# Mutating a minibinder against a Thermofilaceae PhoU domain-containing protein

The target was a PhoU domain-containing protein from Thermofilaceae, or possibly one domain of it.

Target sequence: MEVERGVERILSEASRDVKNNVIDPQQMRNLGMVLLSMGILTDQSYFYVLSNALYTLADAMSSFMRVSSMPLSLEYRGRTEKVLEEMRDEISQALKEMSDAIKERDSCKAMNSAAALLKLSYTINNLAENLKNIVVVGPEE

Starting binder sequence: MIISFEKKIKAFSNNPFTDEDYKEMLEELKEIGKNIPDSYKERSEYFLEIFEILIKMIEEKLKQ

All structures and binding outcomes described here were predicted by computer, and none was measured.

## Step 1: I3->D

The binding prediction for I3->D was a loss. The mutation replaced a hydrophobic side chain in the binder's first helix with a short, negatively charged one. Neither version could be placed reliably on the target, so no contact explained the result. The starting design remained the parent, the design on which the next mutation was made.

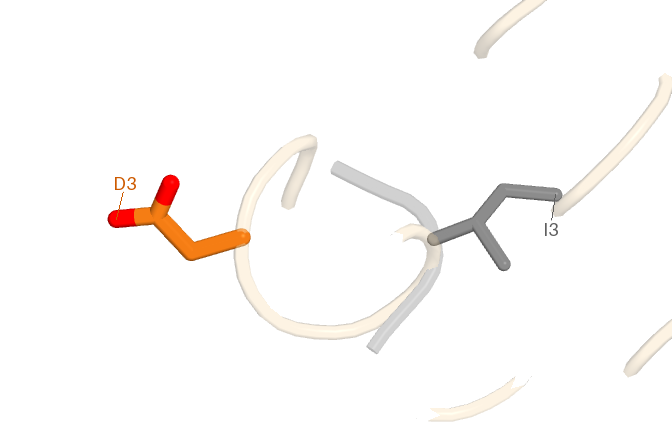
I3->D with the old binder laid onto the new pose, the old side chain gray and the new one orange; target residues, blue in close-ups, were too distant to draw here. The close-ups each come from a single predicted structure, whose polar contacts are dashed; the discussion ignores those that don't recur across predictions.

## Step 2: M57->I

With M57->I in place, the binder was predicted to hold the target more loosely. A flexible methionine in helix 4 became a stiffer, branched isoleucine. The binder's position was uncertain both before and after, leaving the loss unexplained, and M57 was kept.

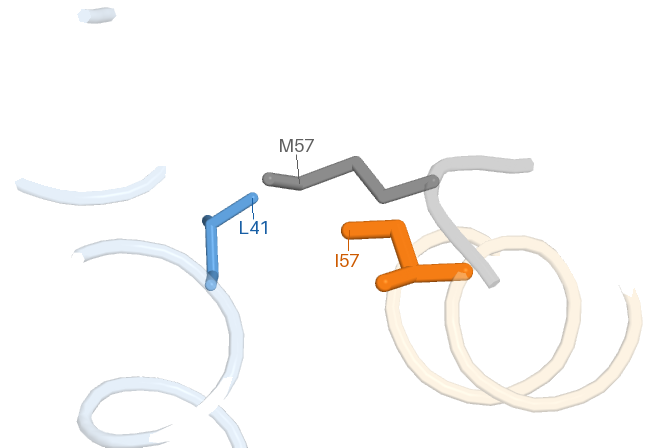
M57->I on the binder, shown with target L41.

## Step 3: E6->R

Relative to the parent, E6->R made a better predicted binder. It reversed a charge in helix 1. The parent had lacked a reliable placement, and the new arginine made no consistent contact with the target, so any benefit was probably indirect, perhaps through the binder's overall charge or its fold. E6->R was carried forward.

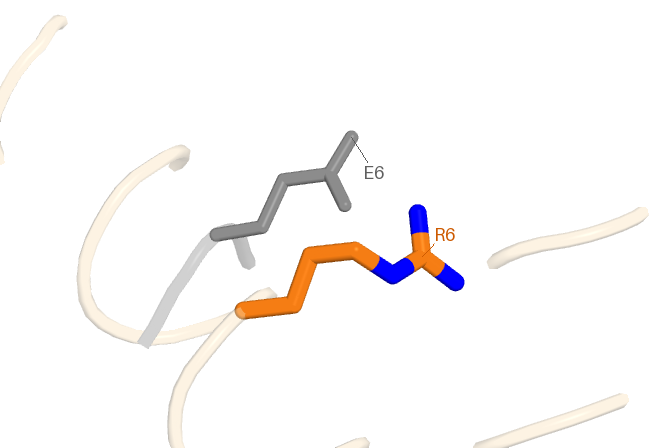
E6->R on the binder, with no target residue near enough to draw.

## Step 4: I50->V

The prediction for I50->V was a gain in binding. In helix 4, isoleucine had rested against target V3, G6 and V34. Valine, one carbon smaller, met target G6 and I10. Glycine has no side chain and lets a neighboring helix come close, so a compact residue may have seated the binder better here.

Elsewhere, binder S4 and S44 gained hydrogen bonds to target Y55 and E13, respectively, and binder E42 was no longer close to the like-charged target E13. Some packing contacts came and went as well, suggesting a wider adjustment of the interface. I50->V joined the parent.

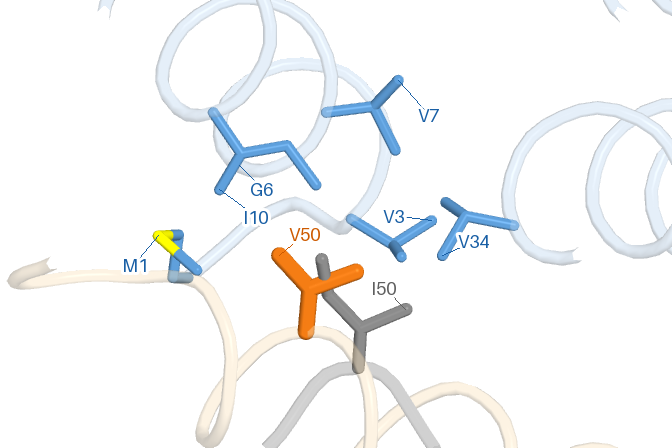
I50->V among target M1, V3, G6, V7, I10 and V34.

## Step 5: V50->M

Once V50->M was introduced, the modelled binding became far weaker. Methionine kept the contact with target G6 and reached V3, V7 and V34, but gave up I10. Hydrogen bonds from binder S4 to target Y55 and from the binder's E45 backbone to target E13 also disappeared.

Both isoleucine and methionine had now fared worse than valine, which suggested that this site had room for only a small side chain. Touching more residues did not mean a better fit. V50 stayed.

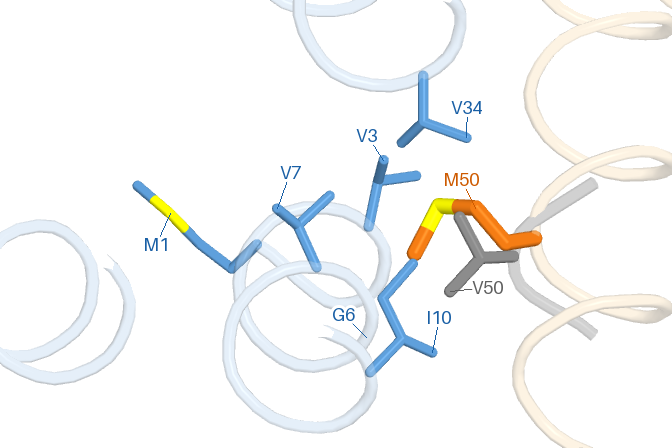
V50->M among target M1, V3, G6, V7, I10 and V34.

## Step 6: M25->L

Compared with the parent, M25->L gave a roughly equivalent predicted binder. From helix 2, both side chains lay against target M33, S37 and I40. Leucine is hydrophobic and similar in volume to methionine, which probably let it do the same job despite a few contact shifts elsewhere. With no gain to show, it was not retained.

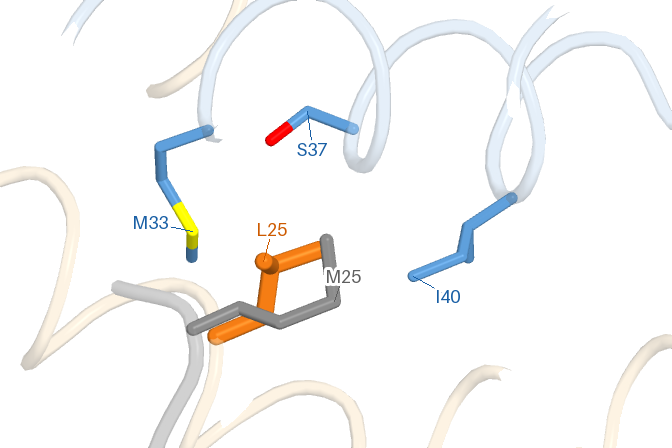
M25->L beside target M33, S37 and I40.

## Step 7: E28->R

The computed result for E28->R was a large loss of binding. This helix 2 glutamate had leaned on target M33, and with arginine the binder no longer had a dependable placement. Either the extra length or the reversed charge could have been responsible, and the contacts could not distinguish them. The parent kept E28.

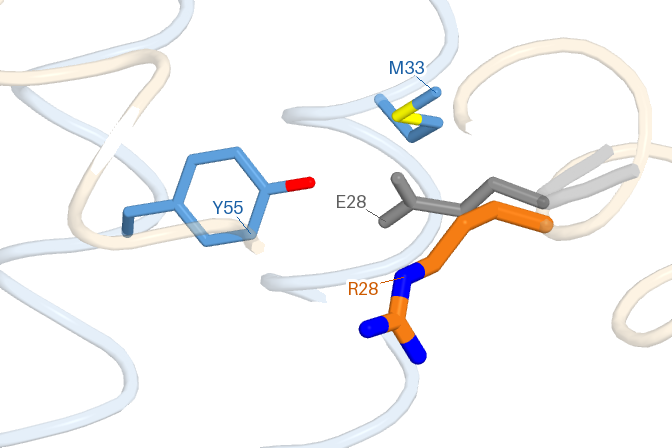
E28->R with target M33 and Y55.

## Step 8: K7->R

Carrying K7->R, the binder was expected to bind about as before. Lysine in helix 1 only grazed target L36, and arginine did likewise while preserving the positive charge. Binder S4 lost its hydrogen bond to target Y55, and binder R43 came near the like-charged target R16, with little net effect. The mutation was set aside.

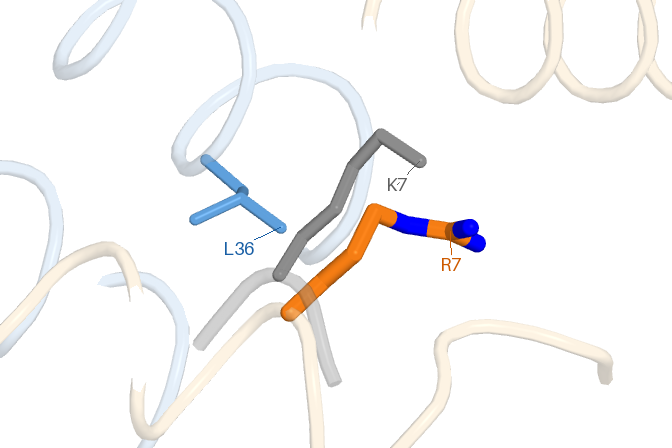
K7->R near target L36.

## Step 9: Y40->N

Relative to the parent, Y40->N made a far poorer predicted binder. The helix 3 tyrosine had packed against target Q27, whereas the asparagine variant could not be positioned with confidence. A small polar amide offers much less packing surface than an aromatic ring, so the ring may have supported the interface, the binder's own fold, or both. Y40 was retained.

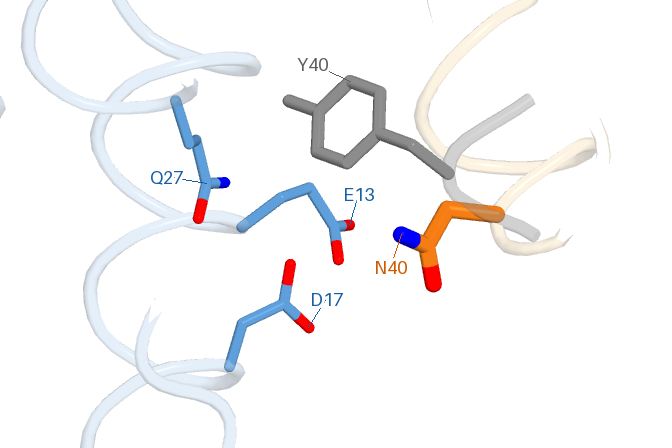
Y40->N with target E13, D17 and Q27.

## Step 10: Y46->D

The binding prediction for Y46->D was a loss. In the loop before helix 4, tyrosine had lain against target R9. Aspartate formed a salt bridge with that arginine and touched target I10, but it also brought a negative charge close to target E13.

The hydrogen bonds to E13 from binder S44 and the E45 backbone were lost, and binder Y40 moved from target Q27 to D24. Repulsion and the disturbed loop plausibly outweighed the new salt bridge, since a charge has to suit all its neighbors. The parent was unchanged.

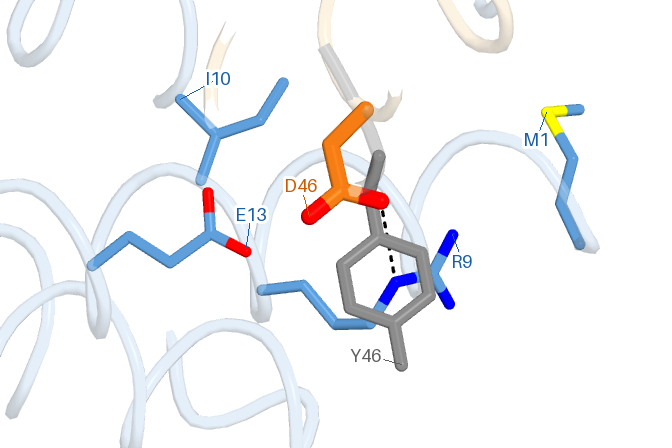
Y46->D with target M1, R9, I10 and E13.

## Step 11: R43->H

With R43->H in place, the binder was predicted to bind much more loosely. This helix 3 arginine had made a salt bridge with target D17 and a backbone hydrogen bond to target R16. The variant had no trustworthy placement. Histidine is shorter and mostly uncharged at neutral pH, so losing the salt bridge was a likely cause. R43 stayed.

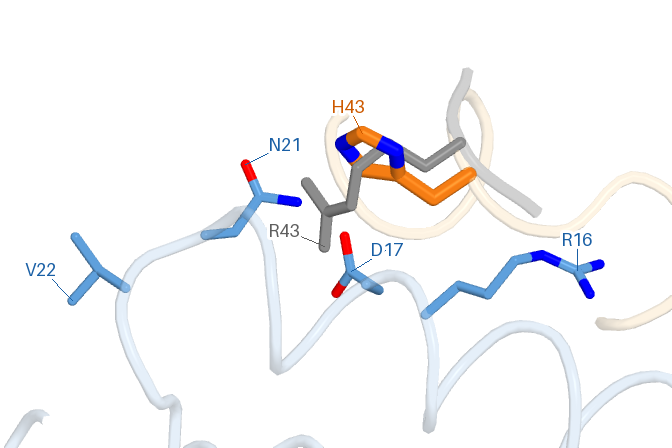
R43->H with target R16, D17, N21 and V22.

## Step 12: F51->L

Against the parent, F51->L made a far better predicted binder. Phenylalanine in helix 4 had pressed on target V34, which leucine only brushed. Meanwhile binder L54, about one helical turn along, gained contact with target M38.

Removing the bulky ring may have let the helix settle more favorably, although these modest contact changes did not fully explain so large a gain. F51->L was carried forward, making the parent E6->R + I50->V + F51->L.

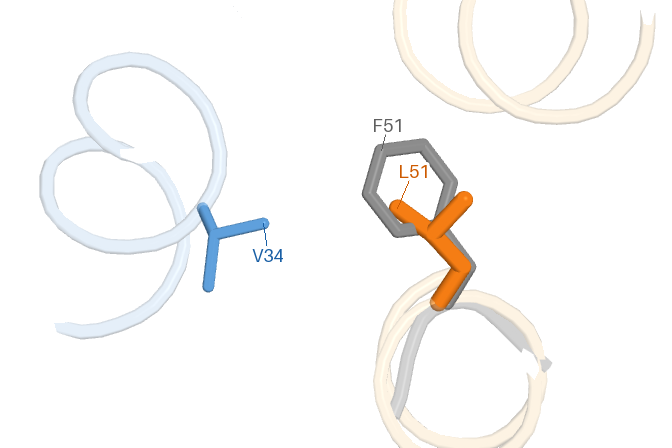
F51->L beside target V34.

## Step 13: F12->L

The prediction for F12->L was essentially no change in binding. The helix 1 phenylalanine had contacted target Y48 and V49, while leucine just reached Y48. The ring's extra coverage therefore seemed dispensable. The parent kept F12.

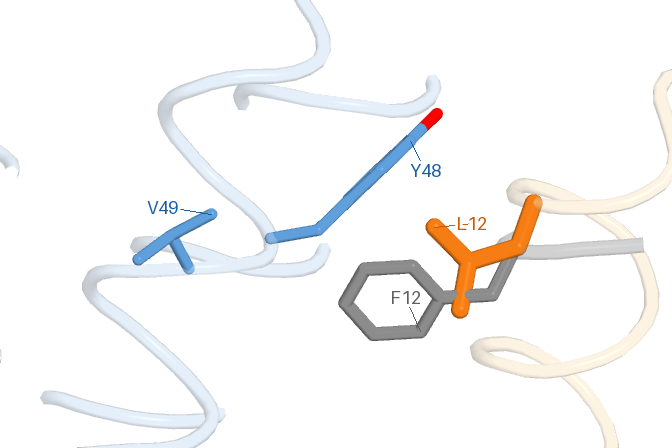
F12->L with target Y48 and V49.

## Step 14: K8->R

After K8->R, the modelled binder held the target about as tightly as before. In helix 1, arginine preserved lysine's packing against target L36 and Y55 and added a hydrogen bond to target N52, which binder F12 now touched too.

However, binder S4 lost its hydrogen bond to target Y55, and binder L29 and M57 lost contact with target M33 and V3, respectively. The gains and losses may have cancelled. The mutation was not kept.

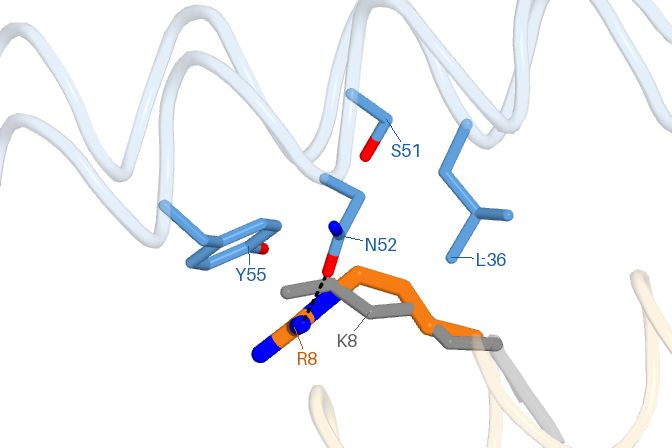
K8->R among target L36, S51, N52 and Y55.

## Step 15: F17->L

Relative to the parent, F17->L gave a comparable predicted binder. Either side chain reached target I40 from the loop after helix 1, suggesting that a nonaromatic hydrophobic residue was enough. Binder L54 lost its contact with target M38 at no clear cost, a reason not to credit that contact alone for the gain in step 12. F17 remained.

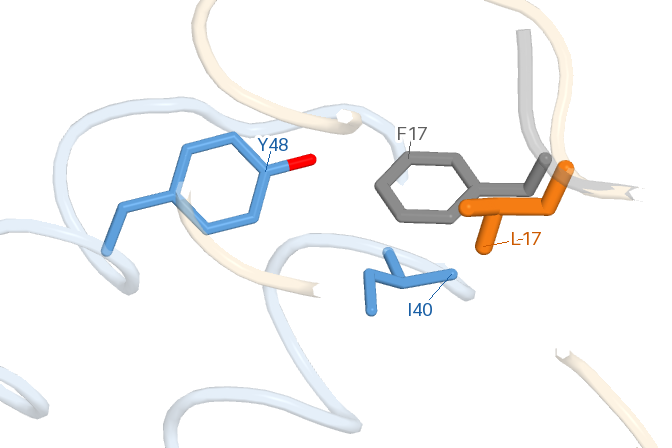
F17->L with target I40 and Y48.

## Step 16: A11->G

The computed effect of A11->G on binding was about neutral. Alanine in helix 1 had sat against target Y48, and without its methyl group little contact remained. Binder K8 also parted from target Y55, and binder L54 from target M38. As with F12->L, reduced packing at target Y48 appeared tolerable. The parent retained A11.

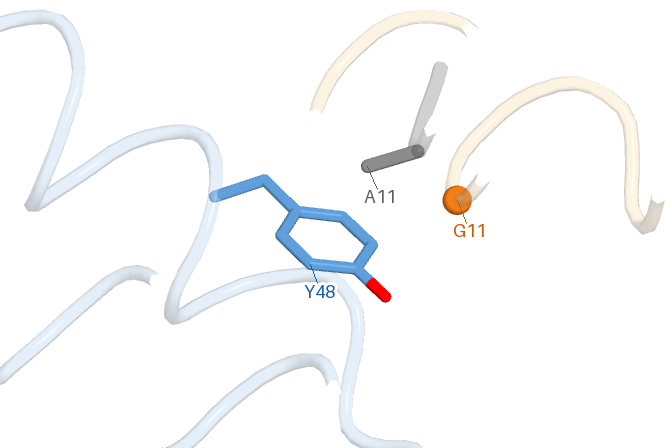
A11->G beside target Y48.

## Step 17: I53->L

With I53->L, the binder was expected to bind much as it had. Both isomers contacted target M1 and V3 from helix 4, so the position of the side chain's branch seemed to matter little. Binder F47 lost its contact with target V34 without an evident penalty. I53 stayed.

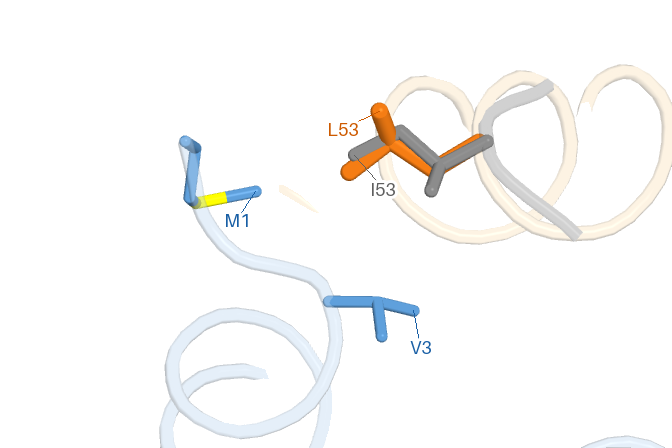
I53->L with target M1 and V3.

## Step 18: E45->D

Compared with the parent, E45->D made an equivalent binder in the prediction. This loop residue hydrogen-bonded to target E13 through its backbone while holding a negative charge near that same glutamate. Shortening the side chain preserved both the bond and the unfavorable charge pairing, which probably explained the even result. Several other contacts shifted, and the mutation was not taken forward.

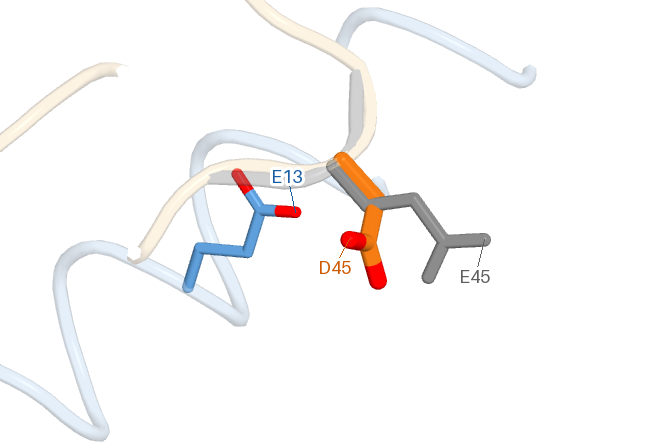
E45->D beside target E13.

## Step 19: K61->R

The binding prediction for K61->R was no appreciable change. Near the end of helix 4, both long side chains lay against target L41, and arginine added a hydrogen bond to its backbone. Such a bond competes with bonds to water, which may be why it brought no clear benefit. K61 was kept.

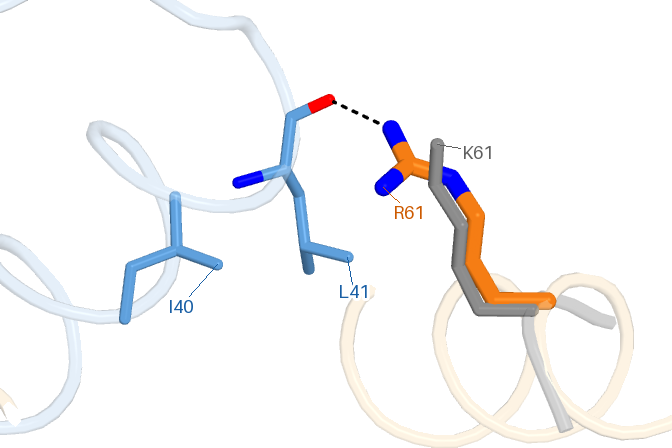
K61->R with target I40 and L41.

## The final design: E6->R + I50->V + F51->L

The best design carried three mutations and was predicted to bind far better than the start, with a confidently modelled interface.

Final binder sequence: MIISFRKKIKAFSNNPFTDEDYKEMLEELKEIGKNIPDSYKERSEYFLEVLEILIKMIEEKLKQ

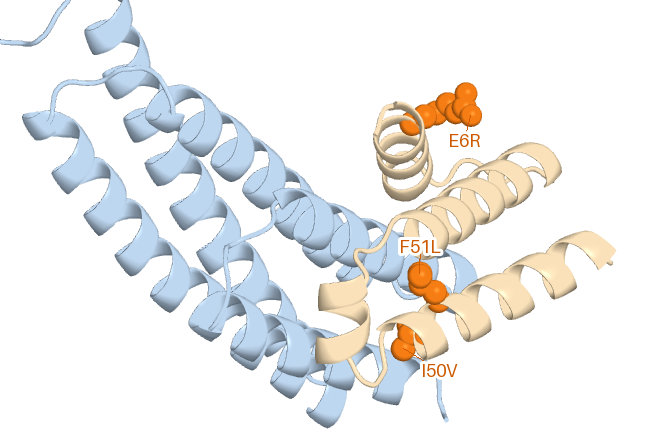
The whole final complex, with the target pale blue, the binder pale orange and the side chains from E6->R + I50->V + F51->L as orange spheres.

## What this target wanted from a binder

The predictions favored a hydrophobic face on helix 4 with limited bulk in its middle. Binder F47, V50, I53, L54, M57 and I58 covered a largely nonpolar surface that included target V3, G6, I10, V34, M38 and L41. Position 50 did best with valine rather than isoleucine or methionine, and position 51 did far better with leucine than with phenylalanine.

Beside that face, they favored keeping the contacts of helix 3 and its following loop: arginine at 43 paired with target D17, tyrosines at 40 and 46 against target Q27 and R9, and hydrogen bonds from S44 and the loop backbone to target E13. On helix 2, which covered target M33, position 25 accepted methionine or leucine, while position 28 strongly preferred glutamate to arginine. Arginine was favored over glutamate at binder position 6, although it had no steady partner.

The binder's contacts with target L36, I40, Y48 and Y55 were more forgiving, and conservative swaps there changed little. So did extra hydrogen bonds from arginine at 8 or 61. The predictions argued against larger side chains at 50 and 51, a small polar residue at 40, histidine at 43, arginine at 28, and an added negative charge at 46 next to target E13.